# Designing a minibinder against 8-oxo-dGTP diphosphatase

A binder for 8-oxo-dGTP diphosphatase faces a mixed surface, where aliphatic and aromatic side chains lie beside lysines, arginines and carboxylates. The chemical problem is to shield the nonpolar parts from water without burying charges that have no partner.

Target sequence: MKILQIAVGIIRNPQNQIFITQRAADAHMANKWEFPGGKIESGETPEQALVRELQEEVGITPIGATLFDKLEYQFPDRHITLWFWLVESWEGEPWGKEGQPGGWVSLHASDAEKFPPANAPVISRLTGNQ

Starting minibinder, 84 residues: QRRRRRRRLRPGGVAPFFFRDARGRPHAVVYPGFEEVETEEDDDEVDDAIARFFKAVALPMFLLRPRRGMRVTIPPVVRRRRRR

Predicted starting complex, target first:
């Protein structure tokens, strides 16, 4: 059984905004916004992978991180773990270091209570995507 | 590495993810997803594709899940109101 692990960073500033980046126009699920992060490589801890990915993608060095959530999925030949890290302290300023647009998003604007029903805004567009 | 025809997850098709929010309401998010196929691709290529998929859906999954582990300071009333 193969184990595949992904770490993502919820980078949150004192104004309760999170930093997210936009997928490239020619990528799978193009133009969707996402947390920075990526695959945990062989020989890395989940925290080491988070630090590396945030340095590579958004140009910051986390000073600390808190595990926010861990989601697991079992497929026939893989066990997949998704690690959500809350990052509230770092060195540097986040930016789209790999060339993707990036920006701060207020959790108020993304609060599901604000947008009933609590559906992702992109659900209908995925079936008619470009 | 030897090529063998094995069932693997590949990018392709669409896959619904089903969630319940903190109030128990059901939701479905439909993304371009994975399907099981027989393939001769290397395990590393398949793993990279799967990792990119789960990274991409992490944000909508976070928005729709209960926020129990996270101290959210969002006021109950959303600050950026929409005008009708």
């Amino acid at each position: 059984m193969k184990i595949l692990q992904i770490a993502v960073g919820i980078i949150r500033n004192p104004q309760n905004q999170i930093f997210i980046t936009q997928r490239a126009a020619d990528a799978h699920m193009a133009n969707k916004w996402e947390f920075p992060g990526g695959k945990i490589e062989s020989g890395e801890t989940p925290e080491q992978a988070l630090v590396r990915e945030l340095q590579e993608e958004v140009g910051i060095t986390p000073i600390g991180a808190t595990l926010f959530d861990k989601l697991e999925y079992q497929f026939p030949d893989r066990h997949i773990t998704l690690w959500f890290w809350l990052v509230e302290s770092w060195e540097g300023e986040p930016w789209g270091k790999e060339g993707q647009p990036g920006g701060w998003v207020s959790l108020h604007a993304s609060d599901a209570e604000k947008f009933p029903p609590a559906n992702a805004p992109v659900i209908s567009r995925l079936t008619g995507n470009q | 590495q030897r090529r063998r025809r094995r069932r693997r997850l590949r990018p392709g098709g669409v896959a619904p993810f089903f969630f319940r929010d903190a109030r128990g309401r059901p939701h479905a998010v439909v993304y371009p997803g994975f399907e099981e196929v027989e393939t001769e691709e290397d395990d590393d290529e398949v793993d990279d594709a799967i990792a990119r998929f789960f990274k991409a859906v992490a944000l909508p999954m976070f928005l729709l899940r209960p926020r129990r582990g996270m101290r959210v300071t969002i006021p109950p009333v959303v600050r950026r109101r929409r005008r009708r």

All structures here are computed, and every outcome reflects a model's assessment of the interface rather than a measurement. Mutations are always in the binder, and the residues they contact are the target's.

## The helix and its neighboring strands

Round 1 changes proline 66 to glutamate and arginine 68 to phenylalanine, two helix positions with no lasting target contact. Predicted binding improves, and this variant becomes the current lead. The new ring lies against Ile123, Leu126 and Thr127, the glutamate grazes target Phe68, and the binder shifts. Covering that nonpolar patch plausibly helps, though neither mutation is tested alone.

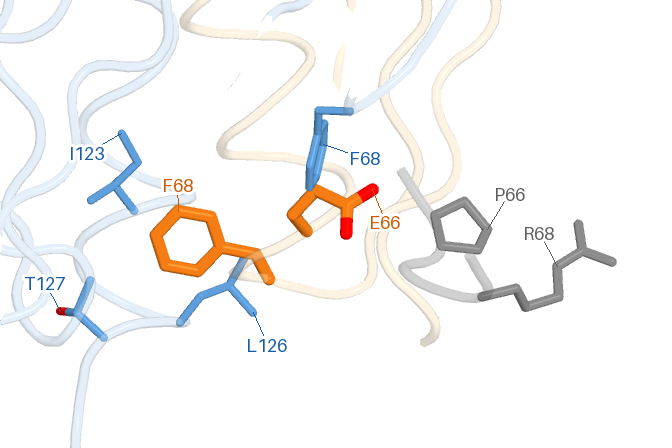
Arginine 68 to phenylalanine and proline 66 to glutamate near target Phe68, Ile123, Leu126 and Thr127, with the old binder overlaid on the new pose (old side chains gray, new orange, target blue). These views use one predicted model apiece and draw its polar contacts as dashes; a bond that most other predictions lack is treated as absent in the text.

Round 2 changes arginine 7 to leucine, at a first-strand position without a stable partner, and alanine 51 to valine, where the helix touches Ile6 and Lys39. Against the current lead, modelled binding is stronger, and both are kept. The binder moves again, with its Val51 against Leu4 and Ile6 and its Leu7 skimming Pro76 and Asp77. Valine may fill this aliphatic surface better than alanine.

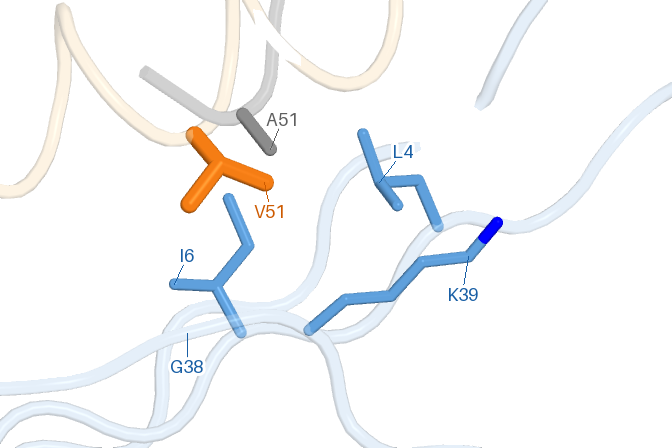
Alanine 51 to valine, beside target Leu4, Ile6, Gly38 and Lys39.

Round 3 changes aspartate 47 to glutamate, phenylalanine 54 to glutamine and arginine 67 to asparagine, all helical. The aspartate pairs with Lys2, Lys39 and Arg78; the ring touches Ile6, Tyr73, Phe75 and Ile80; the arginine meets Leu107 and Ala109. If we introduce all three, we see looser predicted binding, so the lead stands. Glutamate loses Lys2, glutamine loses Phe75 and Ile80, and asparagine gives up a backbone hydrogen bond. Any of these losses could contribute.

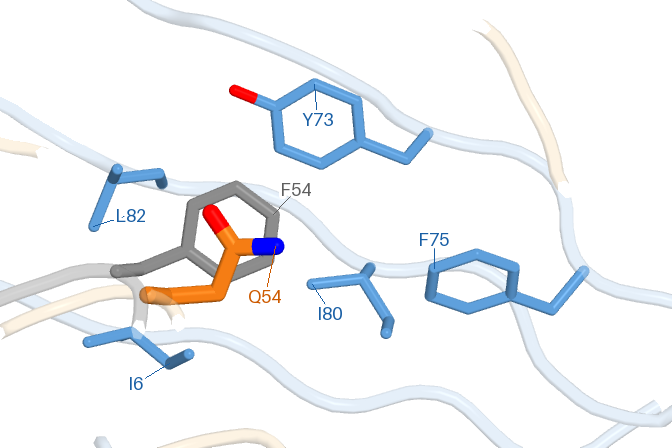
Phenylalanine 54 to glutamine, among target Ile6, Tyr73, Phe75, Ile80 and Leu82.

Round 4 changes proline 32 to methionine and proline 75 to valine, in the second and third strands, where neither holds a target contact. Under these mutations the modelled interface becomes much stronger, and both carry forward. The binder repositions and its Met32 reaches Tyr73, while its Val75 finds no partner. Methionine suits an aromatic neighbor, and removing prolines may also let the strands hydrogen-bond more regularly.

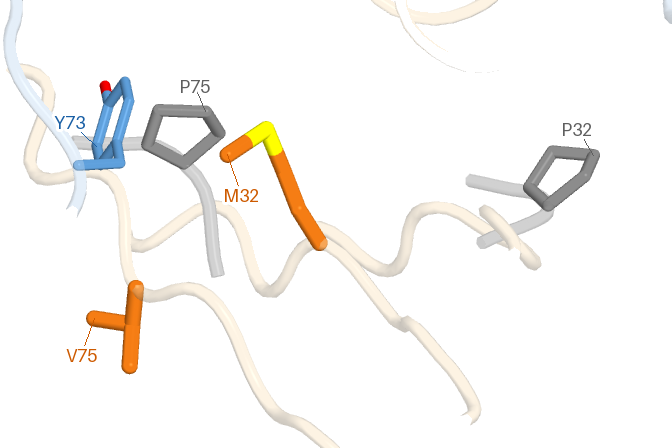
Proline 32 to methionine and proline 75 to valine, with target Tyr73 and the old binder overlaid on the new pose.

Round 5 changes arginine 67 to valine, methionine 70 to leucine and isoleucine 74 to threonine. The arginine touches Leu107 and Ala109, the loop methionine has no regular partner, and the third-strand isoleucine rests on Tyr73. Predicted binding improves, giving a new lead. Valine covers Leu107, Ala109 and Phe115, threonine adds a hydrogen bond to Tyr73, and leucine remains unengaged. Either the nonpolar fit or the hydrogen bond could explain the gain.

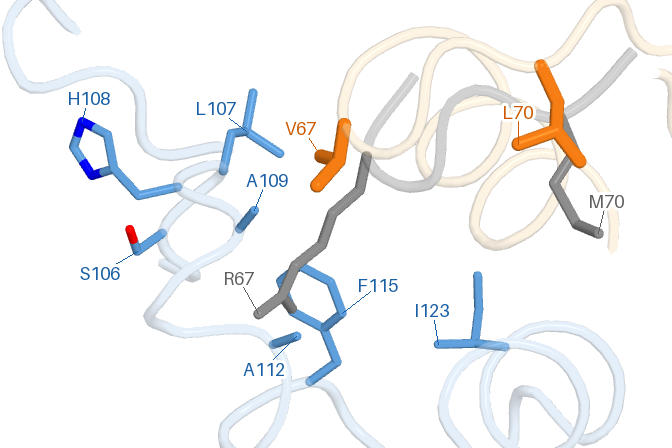
Arginine 67 to valine and methionine 70 to leucine, with target Leu107, Ala109 and Phe115.

## Along the margins of the helix and strands

Round 6 changes glutamate 36 to leucine, alanine 56 to glycine and methionine 61 to isoleucine. The second-strand glutamate touches Pro76; in the helix, the alanine grazes Met29 and Lys32 through Glu34, and the methionine meets Phe84. Compared with the lead, predicted binding is equivalent, and nothing is kept. Leucine retains Pro76, while isoleucine scarcely reaches Phe84, suggesting that close packing there is dispensable.

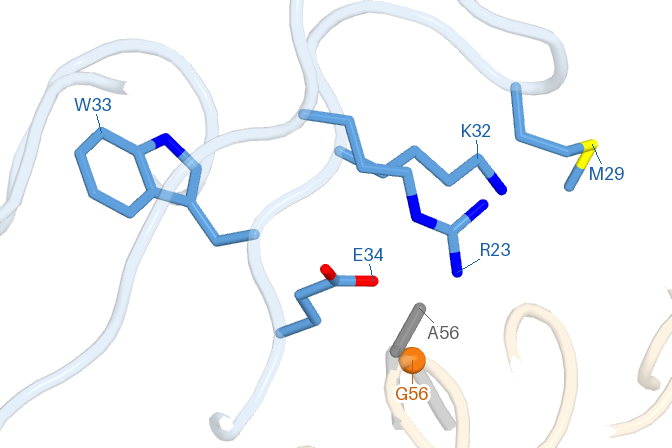
Alanine 56 to glycine, near target Met29, Lys32, Trp33 and Glu34.

Round 7 changes leucine 64 to tyrosine and valine 67 to lysine. The helical leucine touches Val122, Ile123 and Leu126, and the valine covers the Leu107 patch. With both introduced, modelled binding holds steady and the lead stays. Tyrosine loses the leucine's contacts, while lysine keeps Leu107 and hydrogen-bonds to the Ser106 backbone, perhaps compensating.

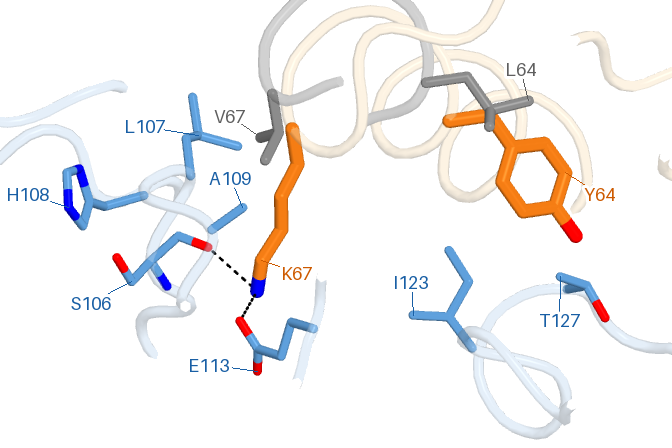
Valine 67 to lysine and leucine 64 to tyrosine, with target Ser106, Leu107, Ala109 and Ile123.

Round 8 changes valine 14 to proline, where the first strand brushes Val122, and the lightly engaged alanine 56 to glycine. The predicted interface becomes weaker, and both are dropped. Proline holds no contact, glycine remains marginal, and binder Leu9 leaves Phe75. Since glycine is tolerated in round 6, strand distortion by proline is the likelier cause.

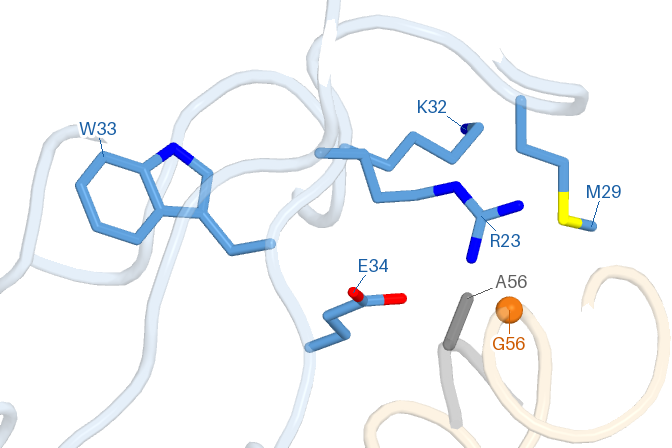
Alanine 56 to glycine, with target Arg23, Met29 and Glu34.

Round 9 changes phenylalanine 17 to alanine, histidine 27 to alanine and glutamate 36 to leucine. Of these strand residues, only the glutamate consistently touches the target, at Pro76. Computed binding is essentially unchanged, and the lead remains. Leucine keeps that contact and the alanines make none, so the two rings appear to add little to the interface.

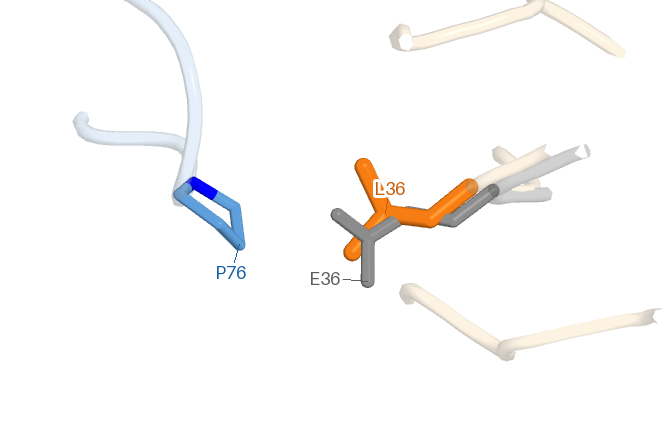
Glutamate 36 to leucine, beside target Pro76.

Round 10 pairs alanine 56 to glycine with methionine 61 to isoleucine, at the positions facing Trp33 and Phe84. The variant is predicted to be equivalent to the lead and is set aside. Glycine skims Trp33 and Glu34, and isoleucine loses Phe84, again implying a minor contact.

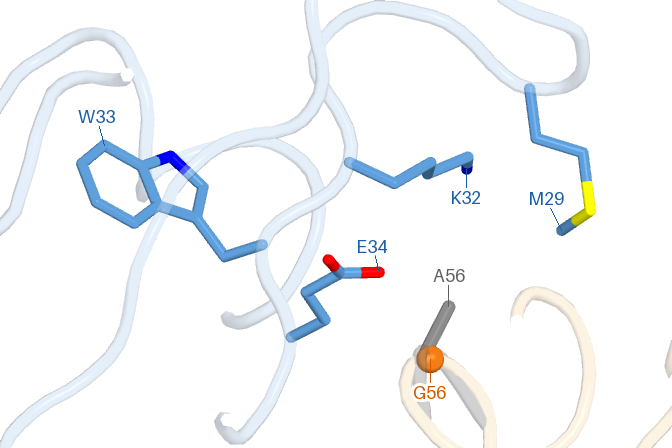
Alanine 56 to glycine, facing target Met29, Lys32, Trp33 and Glu34.

Round 11 combines glutamate 36 to leucine, beside Pro76, with alanine 56 to glycine, near Glu34. If we make both, expected binding stays level and the lead is retained. Leucine still meets Pro76, and glycine brushes Arg23 and Glu34. Backbone hydrogen bonds to Asp77 and Arg23 appear elsewhere, so extra contacts need not mean a better prediction.

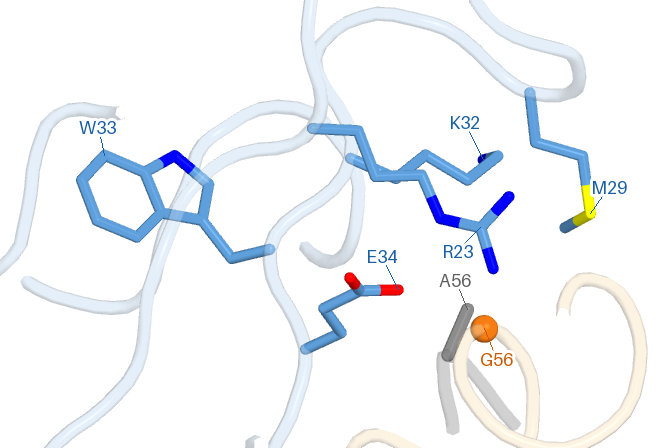
Alanine 56 to glycine, alongside target Arg23, Trp33 and Glu34.

## The target's Phe75, Phe115 and basic patches

Round 12 changes phenylalanine 34 to tyrosine, where the second strand rests on Phe75, and valine 67 to methionine, on Leu107, Ala109 and Phe115. Under this pair the modelled interface becomes much weaker, and the lead stands. Tyrosine keeps Phe75, adds Pro76 and hydrogen-bonds to Asp77, while methionine trades Ala109 for Ala112. Binder Glu36 and Asp43 lose contacts, but the size of the drop is not readily explained.

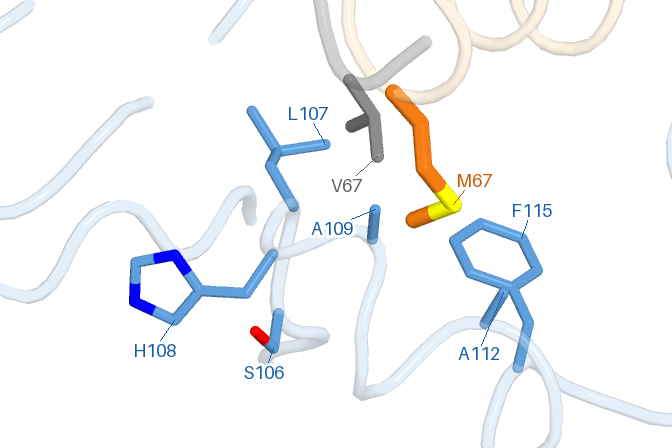
Valine 67 to methionine, among target Leu107, Ala109, Ala112 and Phe115.

Round 13 changes phenylalanine 34 to tyrosine, again at Phe75, and leucine 63 to isoleucine, where the helix meets Phe115 and Ile123. Predicted binding is sharply reduced, and neither is kept. Tyrosine retains Phe75, but isoleucine loses Ile123. The tyrosine shared with round 12 is suspect, although branching near the backbone at position 63 may also fit poorly.

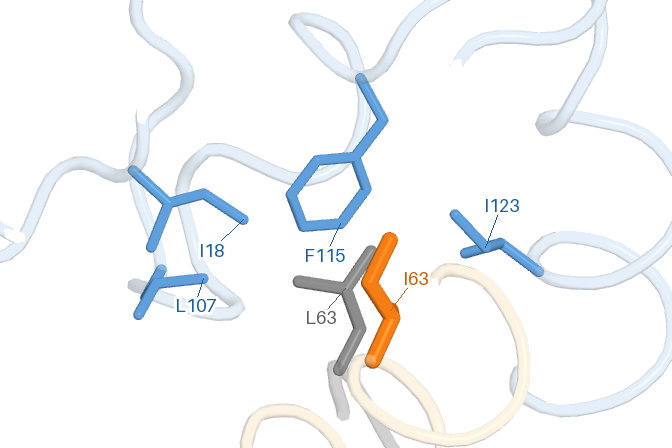
Leucine 63 to isoleucine, among target Ile18, Leu107, Phe115 and Ile123.

Round 14 changes aspartate 47 to leucine and proline 60 to tyrosine. The aspartate bridges Lys2, Lys39 and Arg78 and touches Leu4, and the helical proline touches Val122. Against the lead, computed binding is comparable, so the lead stays. Leucine keeps only Leu4, and tyrosine grazes Pro117. The salt bridges appear replaceable, perhaps because new packing elsewhere offsets them.

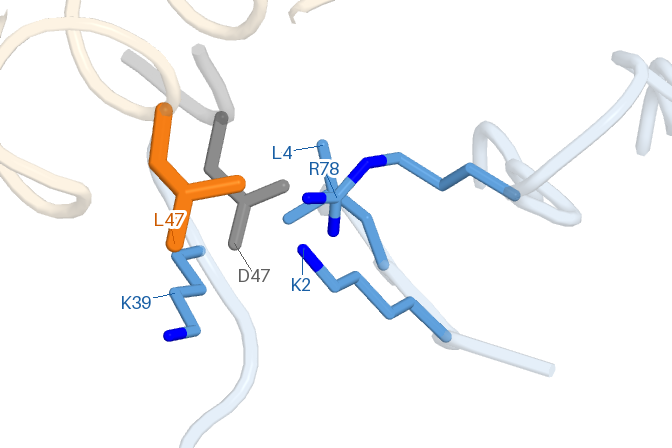
Aspartate 47 to leucine, with target Lys2, Leu4, Lys39 and Arg78.

Round 15 changes phenylalanine 34 to glutamate, on Phe75, and the salt-bridging aspartate 47 to tryptophan. If we introduce these, we see far looser predicted binding, and both are discarded. Glutamate still touches Phe75, and tryptophan lies against Lys2, Leu4 and Arg78 without ion pairs. Given round 14, a charge against the aromatic ring or tryptophan's bulk seems a likelier cause than lost salt bridges alone.

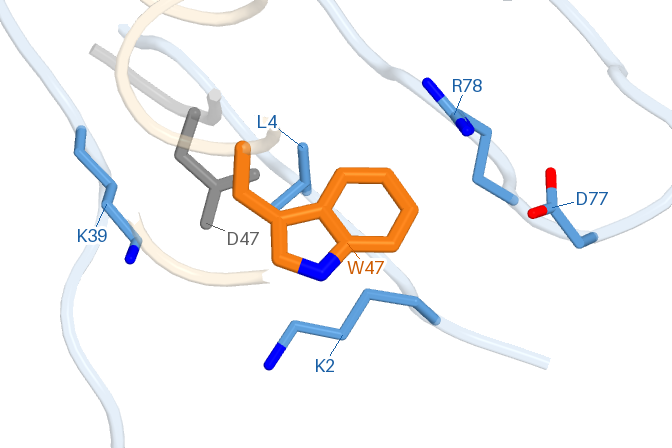
Aspartate 47 to tryptophan, with target Lys2, Leu4, Lys39 and Arg78.

Round 16 changes phenylalanine 34 to glutamine and leucine 63 to glutamine, replacing the partners of Phe75 and of Phe115 and Ile123. The computed interface becomes far weaker, leaving the lead in place. The glutamines still reach the target's rings, but position 63 loses Ile123. Polar amides probably pay a price for leaving water that these surfaces cannot repay.

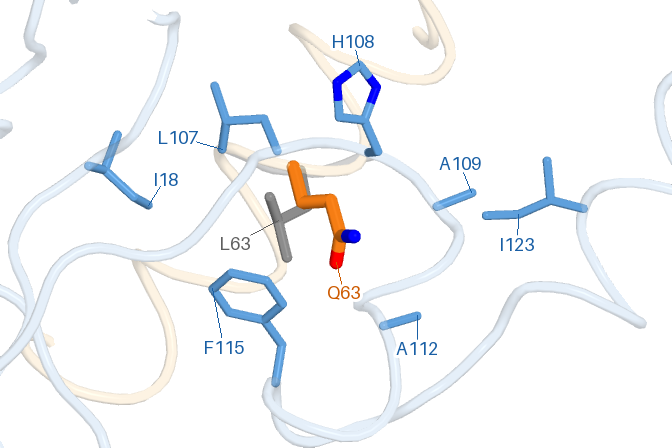
Leucine 63 to glutamine, near target Ile18, Leu107, Phe115 and Ile123.

Round 17 changes phenylalanine 53 to glutamate, where the helix brushes Met29, and leucine 63 to tyrosine, against Phe115 and Ile123. Predicted binding falls steeply, and the variant is dropped. It cannot be placed reliably on the target, so its contacts are unknown. Tyrosine may be too large here, but the glutamate could also contribute.

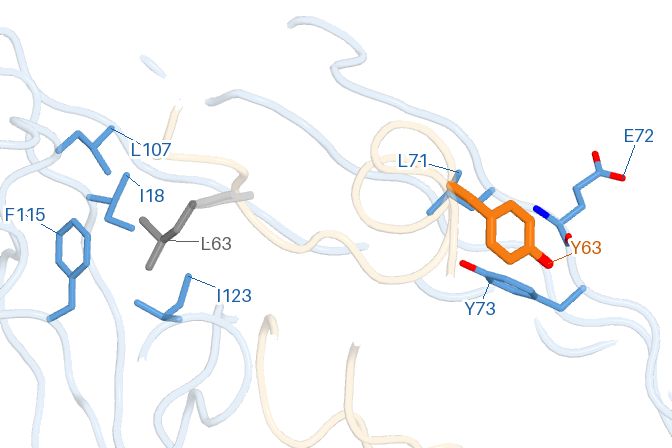
Leucine 63 to tyrosine, with the variant overlaid on the earlier pose near target Ile18, Leu107, Phe115 and Ile123.

## The whole interface

The best design is the lead from round 5, carrying the mutations of rounds 1, 2, 4 and 5. Its interface is confidently modelled, and its predicted binding is far better than the start's.

Final sequence: QRRRRRLRLRPGGVAPFFFRDARGRPHAVVYMGFEEVETEEDDDEVDDAIVRFFKAVALPMFLLREVFGLRVTTVPVVRRRRRR

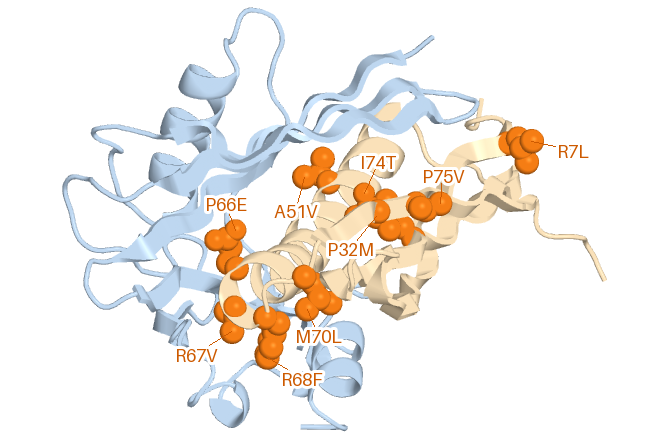
The final complex, with the target pale blue, the binder pale orange and side chains that differ from the start as orange spheres.

The predictions favor a helix with a long nonpolar face. Binder Ile50, Val51 and Phe54 cover target Leu4, Ile6 and Ile80; binder Leu59 and Phe62 meet target Phe35; and binder Leu63, Val67 and Phe68 gather around target Phe115. Polar groups accompany this face: binder Lys55 pairs with target Glu34 and Glu57, and binder Arg65 with target Asp69, though neither is tested. Binder Asp47 complements the basic patch but seems replaceable.

On the strands, the predictions favor binder Met32 and hydrogen-bonding Thr74 beside target Tyr73, and the unsubstituted ring of binder Phe34 against target Phe75. They disfavor polar groups at binder positions 34 and 54, departures from leucine at 63, and prolines at strand positions 14, 32 and 75. Because the mutations always come in groups, each of these preferences remains an inference.